Engineer: Which surface of the target does this minibinder cover? The target is the putative GST-like protein YibF from Burkholderiaceae: MKLLYSPGSPFARKVRVVIREKHLTARFQEFVTNPHDNGQELLALNPLAKVPAVELEHGSLFDSPLLCEYLDGLSPQPRLIPVEFLSRIDVLRTQALADGIMDAAVASVLEKRRSDTAPSAHWLARWEAAMRRSVGMMSNLQLPDGVRLDGIAAACALSYLDYRFPAIPWRKEYPALAAWHASYTARQSFVETAPPAQ

The starting binder has 89 residues: GKKLIFDYDDGKARFRVFQDGDDPSKFELEFESADDVTKDEIYASFQSMIDSLFEKHPELKGRLYPHFEVAGDKVVTKLYTAEEVNEFV

Here is the predicted structure of the unmutated complex.
């Protein structure tokens, strides 16, 4: 199976961490892609021109939440998404929060890089406020010590803030979350999928 | 000028990696294939080249990011640098 990804994409990182934690690396080939090039292969897999995208034998699969569910189903252990209904909802709810942080962060990066007009101060402020509030909510969650989709998603979101928004002082503000993140991202799956050095 | 640092040729495809003489963080990939080689065979050669490149030059892991794309009838191959990838998103 083919995975198209960008090394800086936090959504693609979440999928790549899941592939490693599920012991599926031998079944996937990972292809670095710049989604802004609108390459024919990416557009054939995902008409939204976004990574991550997976080529299946019969079609394609995107976006990252659906890919993570698919990957969790391909291998029995470790189970990343609980079977029990309310536990499952809690894990997926934390992923939604983490994905929302990454959405606001990606939107802010793209807005700052606009070449056609000046960046919107209103939208940048709105997205930063959303990121800050959402990290605050995340700091009140019981994030797992073991590998699970909520922990993976949360760690990816916080690492992306480090990568693109180092001025957001979330570690100083939430030292327990910072300690959790440092321990969680010491896993080999996170070491191997770290974004490029700036 | 540019300096050849790696030359891979398996009879189906040839890949040559050059490093810029003035800026050692810049690299170029040149690719050519034999006649009647399929895109799947080129991909297999490309993966073998990448494995060999990082075996011989382990210091390039995390600095070079291989790209392979099928664009209609053509194969596009590149080695992105960390600087280039940082400009994606």
């Amino acid at each position: 199976m083919k995975l198209l990804y960008s090394p800086g994409s936090p959504f693609a990182r979440k999928v790549r961490v899941v592939i490693r934690e599920k012991h599926l690396t031998a079944r996937f080939q990972e292809f670095v892609t710049n989604p802004h090039d609108n390459g024919q292969e990416l557009l054939a897999l995902n008409p939204l021109a976004k990574v991550p995208a997976v080529e299946l034998e019969h079609g394609s699969l995107f976006d990252s939440p659906l890919l993570c569910e698919y990957l969790d189903g391909l291998s029995p252990q470790p189970r990343l998404i609980p079977v029990e209904f309310l536990s499952r909802i809690d894990v997926l709810r934390t992923q939604a929060l983490a994905d929302g942080i990454m959405d606001a962060a990606v939107a802010s990066v793209l807005e700052k890089r606009r070449s056609d007009t000046a960046p919107s101060a209103h939208w940048l402020a709105r997205w930063e406020a959303a990121m800050r509030r959402s990290v605050g909510m995340m700091s009140n969650l019981q994030l797992p010590d073991g590998v699970r989709l909520d922990g993976i998603a949360a760690a990816c979101a916080l690492s992306y803030l480090d990568y693109r928004f180092p001025a957001i002082p979330w570690r100083k503000e939430y030292p327990a979350l910072a300690a959790w993140h440092a321990s969680y991202t010491a896993r080999q799956s996170f070491v191997e999928t770290a974004p490029p050095a700036q | 000028g540019k300096k050849l640092i790696f030359d891979y040729d398996d009879g189906k495809a040839r890949f040559r990696v050059f490093q810029d003489g003035d800026d050692p963080s810049k690299f170029e990939l040149e690719f050519e294939s034999a006649d009647d080689v399929t895109k799947d065979e080129i991909y297999a050669s490309f993966q073998s080249m990448i494995d060999s490149l990082f075996e011989k030059h382990p210091e390039l892991k995390g600095r070079l990011y291989p790209h392979f794309e099928v664009a209609g009838d053509k194969v596009v191959t590149k080695l992105y640098t960390a600087e280039e990838v940082n400009e994606f998103v």

Analyst: It covers a target strand around F31 and V32, while its tail reaches toward target R113, Y163 and R164. All structures and binding effects here are computed, and only experiments could confirm them. Each variant is compared with its parent, the best design so far.

Engineer: Is the Y43F, F88W variant predicted to bind more strongly than the start?

Analyst: No, more weakly. In the parent, binder Y43 touches target F31 and hydrogen-bonds to target Q29, while binder F88 rests against target T33 and N34. The variant cannot be placed reliably, so its contacts are unknown.

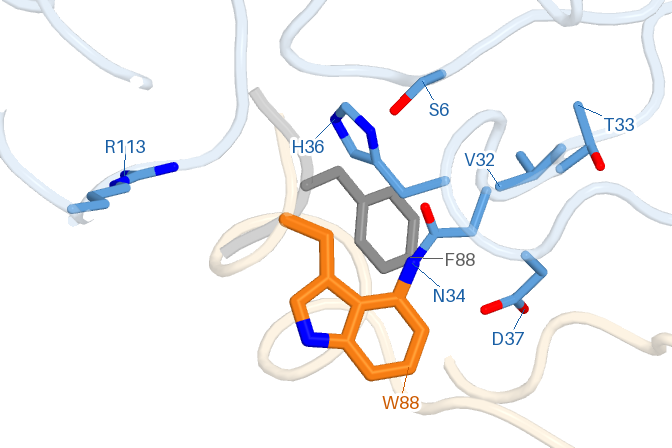
F88W near target T33, N34 and H36, with the old side chain gray, the new one orange and target residues blue. Throughout, dashed lines are the polar contacts of just the one model drawn; a bond that most other predictions lack is treated as absent in the text.

Engineer: Would Q47V, G62K and F88Y tighten or loosen the grip?

Analyst: Tighten it, by prediction, and all three carry forward. Binder positions 47 and 62 lack steady contacts in the parent; now the valine meets target Q29 and the lysine grazes target V191. Binder Y88 keeps target T33 and N34, adds S6 and V32, and moves its backbone hydrogen bond from target H36 to R164. Broader packing may outweigh binder Y43 losing target Q29 and binder Y65 losing target P196.

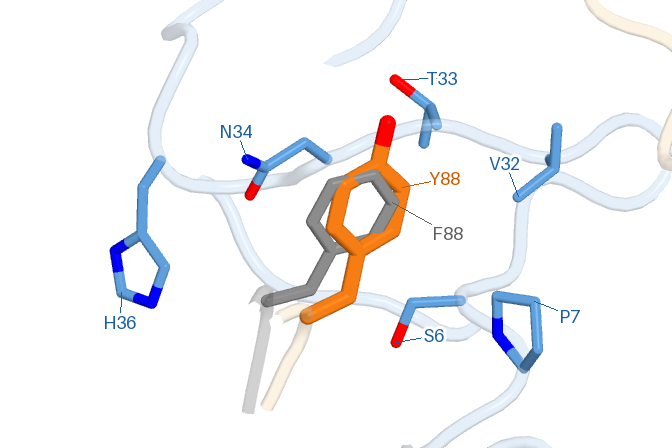
F88Y among target S6, V32, T33 and N34.

Engineer: What is your verdict on V47Q with E69N: help, hindrance or neither?

Analyst: A large predicted hindrance, with no dependable placement. The swaps remove the valine lying against target Q29 and shorten the side chain that bonds to target Q40's backbone. Either could matter.

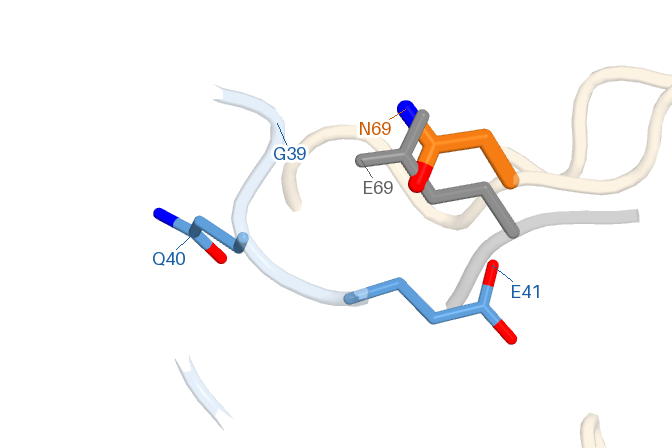
E69N beside target G39, Q40 and E41.

Engineer: Do F46I, E69K and N86H give better affinity than the parent has?

Analyst: No, far poorer predicted affinity. In the parent, binder F46 contacts target F31, binder E69 bonds to target Q40's backbone, and binder N86 bonds to target Y163 and R164. Lysine cannot accept a hydrogen bond as glutamate can, but the variant's arrangement is too uncertain to assign blame.

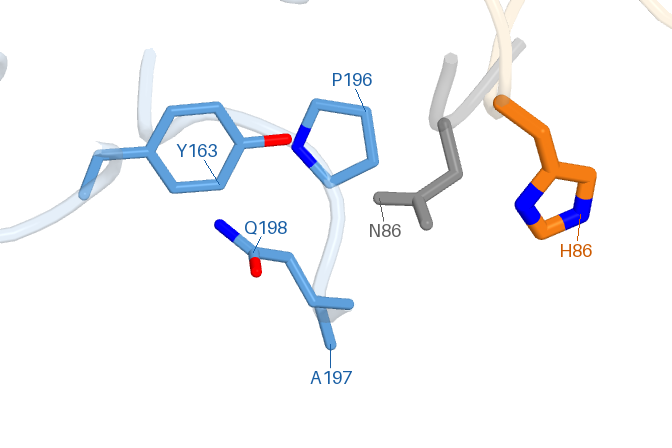
N86H near target Y163, P196 and A197.

Engineer: Is the Y43A, F46E, A82S variant a stronger binder?

Analyst: No, it is modelled as much weaker, with no clear docking. Binder Y43 and F46 both lean on target F31, whereas binder A82 only brushes target P196. Removing those rings and putting a charge beside a nonpolar group is plausibly costly.

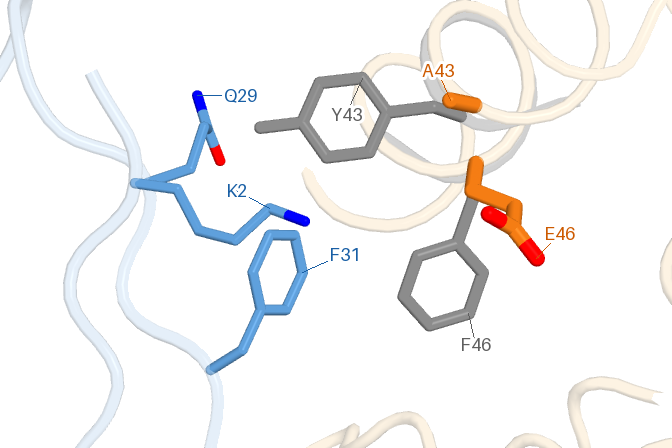
Y43A and F46E overlaid on the parent's pose, near target K2, Q29 and F31.

Engineer: Would F46W with N86Y tighten or loosen the hold?

Analyst: Loosen it greatly, the prediction says. Both swaps add bulk, one against target F31 and the other where asparagine bonds to target Y163. Crowding is possible, though no trustworthy structure shows it.

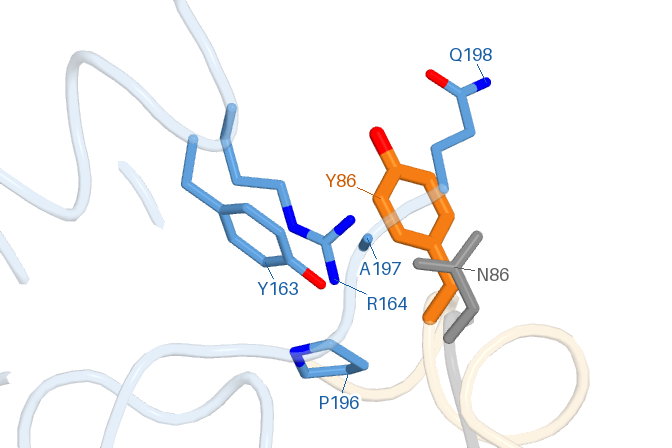
N86Y near target Y163, R164 and P196.

Engineer: Are P66V, E69H and N86D a help or a hindrance?

Analyst: A major computed hindrance, leaving the new contacts unresolved. Binder P66 sits against target F31 and pairs backbone to backbone with target V32. Proline restricts backbone shape, so replacing it might disturb that pairing. The other swaps alter hydrogen-bond partners of target Q40 and Y163.

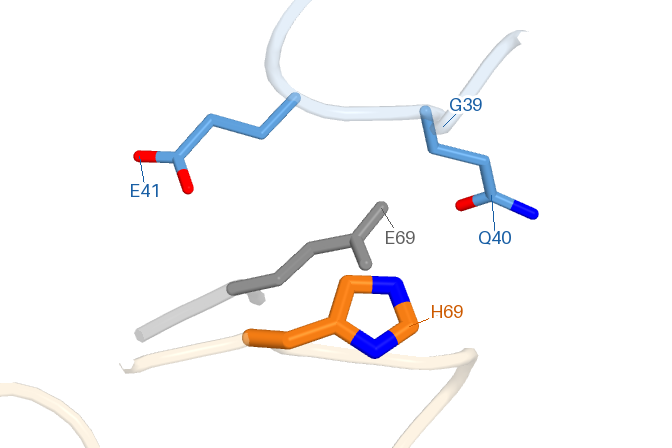
E69H overlaid on the parent's pose, beside target G39, Q40 and E41.

Engineer: Do A71D and E87D improve affinity?

Analyst: Yes, predicted affinity is better, and this becomes the parent. Binder position 71 only skims target Q40, before and after. Binder D87 keeps the backbone bond to target R113 but loses the salt bridge. Its neighbour N86 gains contact with target P196 and now bonds to target Y163 through its backbone instead of its side chain. The tail may settle better, but these contacts do not clearly explain the gain.

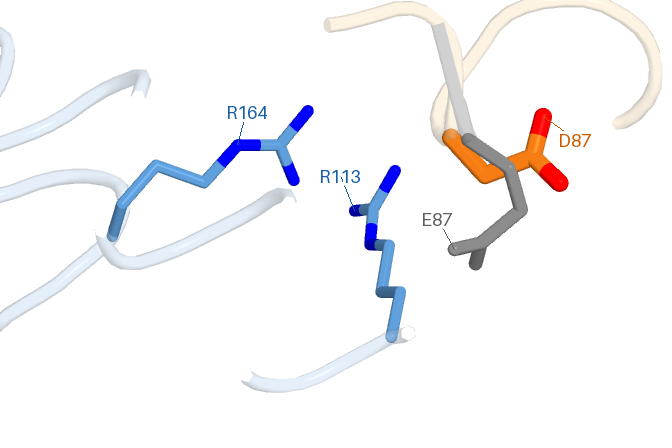
E87D beside target R113 and R164.

Engineer: Is the Y43F, A82E, V85F variant stronger than this parent?

Analyst: No, it is expected to be far weaker, and its position is uncertain. Binder V85 fits against target P7, where phenylalanine may be too large. The other swaps remove a hydroxyl near target K2 and F31 and add charge near target P196.

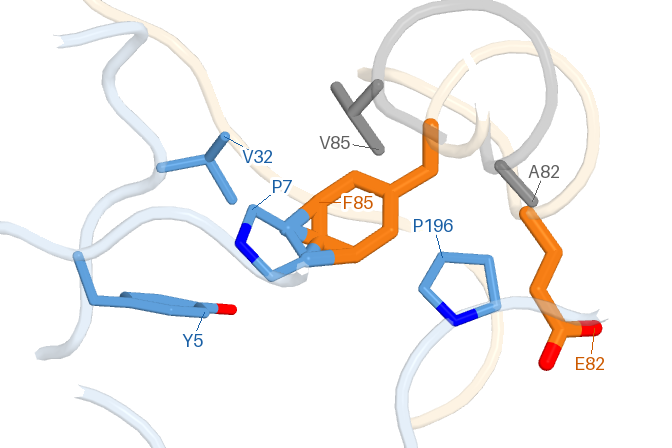
V85F and A82E near target Y5, P7, V32 and P196.

Engineer: Would F46D with D71N tighten or loosen the grip?

Analyst: Loosen it sharply, by computation, with no settled binding position. Binder D71 hardly reaches target Q40, so the likelier cause is trading the ring against target F31 for a small, charged group that prefers water.

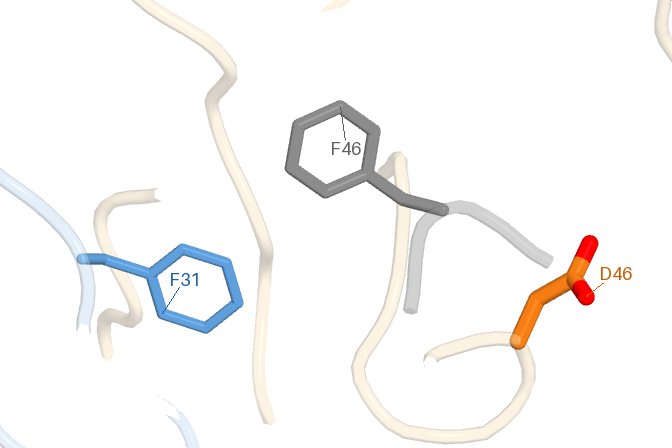
F46D overlaid on the parent's pose, beside target F31.

Engineer: What is your verdict on Y43W, F68W and E69R?

Analyst: A predicted hindrance. Both tryptophans retain contact with target F31, and binder W43 keeps target K2 while adding Q29. However, binder R69 lies against target E41 instead of bonding to target Q40's backbone, and binder N86 loses its bond to target Y163. Larger rings apparently do not make up for those losses.

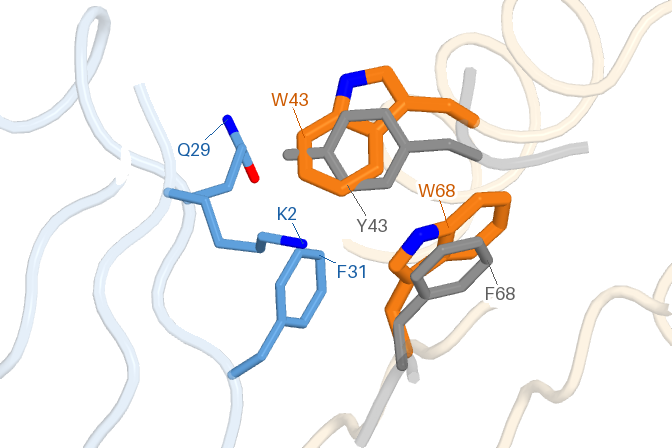
Y43W and F68W around target K2, Q29 and F31.

Engineer: Does Y65I with Y88H give better affinity?

Analyst: No, much poorer modelled affinity, without a reliable complex. Binder Y65 covers target P7 and V32, and binder Y88 spans target S6 and V32 through N34. Smaller side chains may leave this patch underfilled.

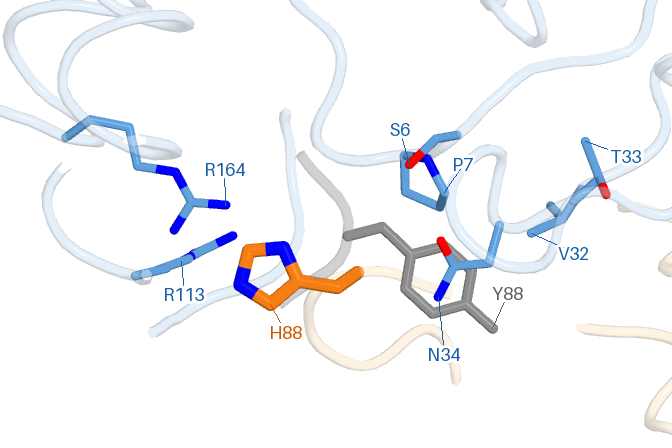
Y88H among target S6, V32, T33 and N34.

Engineer: Is the Y43H, F46R, H67N variant a stronger binder?

Analyst: No, far weaker in prediction. The rings around target F31 give way to more polar groups, and the histidine bonding to target V32's backbone is replaced. Lost nonpolar packing is a reasonable guess, though the new contacts cannot be established.

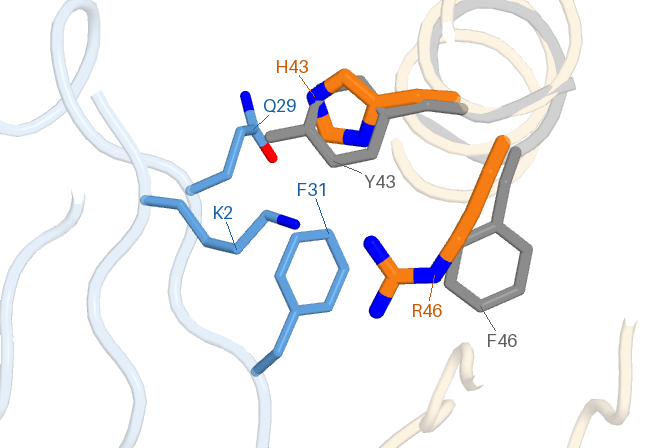
Y43H and F46R overlaid on the parent's pose, near target K2, Q29 and F31.

Engineer: Would the binder swaps K2L, V70S and A82P tighten or loosen the hold?

Analyst: Tighten it, as modelled, and all three are kept. Binder V70 only grazes target Q40 and E41, whereas serine hydrogen-bonds to target E41 through both backbone and side chain. Binder E69 also gains contacts with target G39 and E41, including a bond to the latter's backbone. Against that, binder Y80 leaves target V32, and binder V89 loses a backbone bond to target S6. Binder position 2 still has no steady contact, and 82 still just brushes target P196. The polar network is the likeliest explanation, but no variant isolates it.

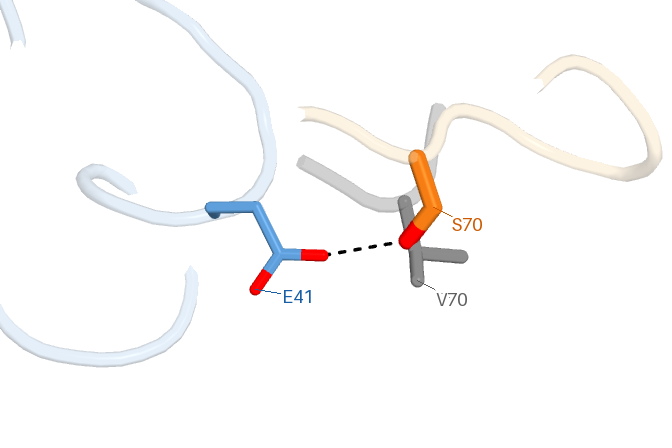
V70S beside target E41.

Engineer: Are K62E, Y65I and P66I a help, a hindrance or neither?

Analyst: A severe predicted hindrance, with no convincing fit. Binder K62 is marginal at target V191, but binder Y65 and P66 together cover target P7, F31 and V32. Isoleucines may reproduce neither their packing nor their backbone shape.

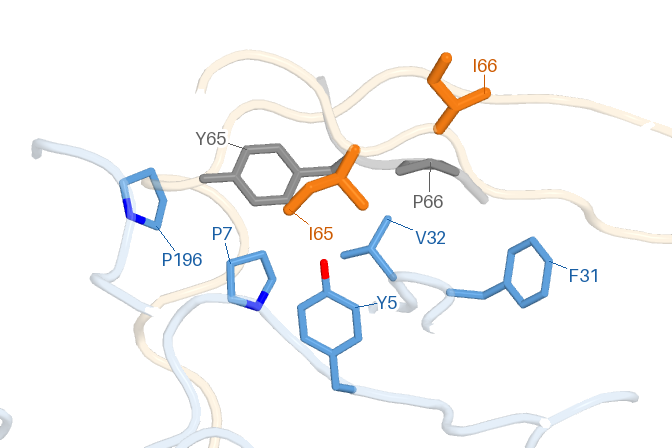
Y65I and P66I overlaid on the parent's pose, near target P7, F31 and V32.

Engineer: Do K62S, Y65I and Y88W give better affinity than the parent has?

Analyst: No, far poorer expected affinity, and the geometry is unresolved. Besides the lysine near target V191, the swaps replace both tyrosines touching target P7 and V32. Every variant containing Y65I or tryptophan at 88 fares worse, suggesting that shape matters here, although other swaps always accompany them.

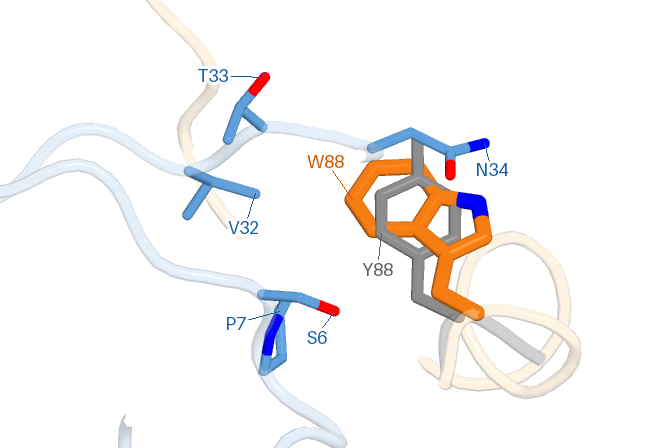
Y88W among target S6, P7, V32, T33 and N34.

Engineer: Which design is best overall?

Analyst: The one carrying K2L, Q47V, G62K, V70S, A71D, A82P, E87D and F88Y. It is predicted to bind far better than the start, with a confidently modelled interface: GLKLIFDYDDGKARFRVFQDGDDPSKFELEFESADDVTKDEIYASFVSMIDSLFEKHPELKKRLYPHFESDGDKVVTKLYTPEEVNDYV

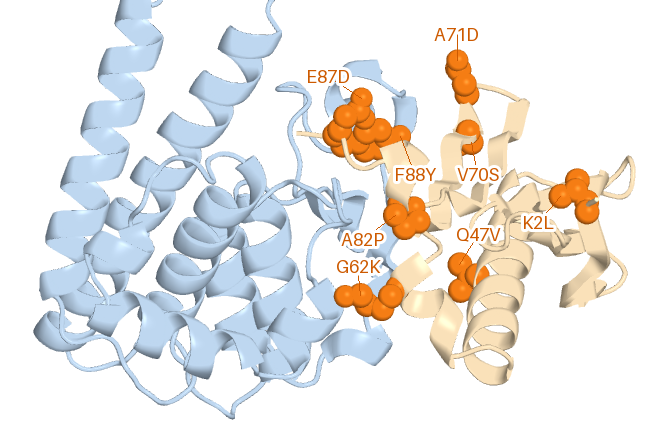
The final complex, with the target pale blue, the binder pale orange and side chains that differ from the start as orange spheres.

Engineer: What does this target want from a binder?

Analyst: The predictions favor nonpolar packing around target F31, supplied by binder Y43, F46, I50, P66 and F68, with binder V47 against target Q29. They favor tyrosines at binder 65 and 88 over target P7 and V32, and hydrogen bonds from binder P66 and H67 to target V32's backbone. Near target Q40 and E41, polar partners suit: binder E69 and S70. In the tail, binder N86 and D87 offer backbone bonds to target Y163, R164 and R113, flanked by compact valines at 85 and 89.

They disfavor charge at binder 46, replacing binder Y65, P66 or E69, and extra bulk at binder 85, 86 or 88 beyond the valine, asparagine and tyrosine there. Because the swaps come in groups, each single-position preference remains an inference.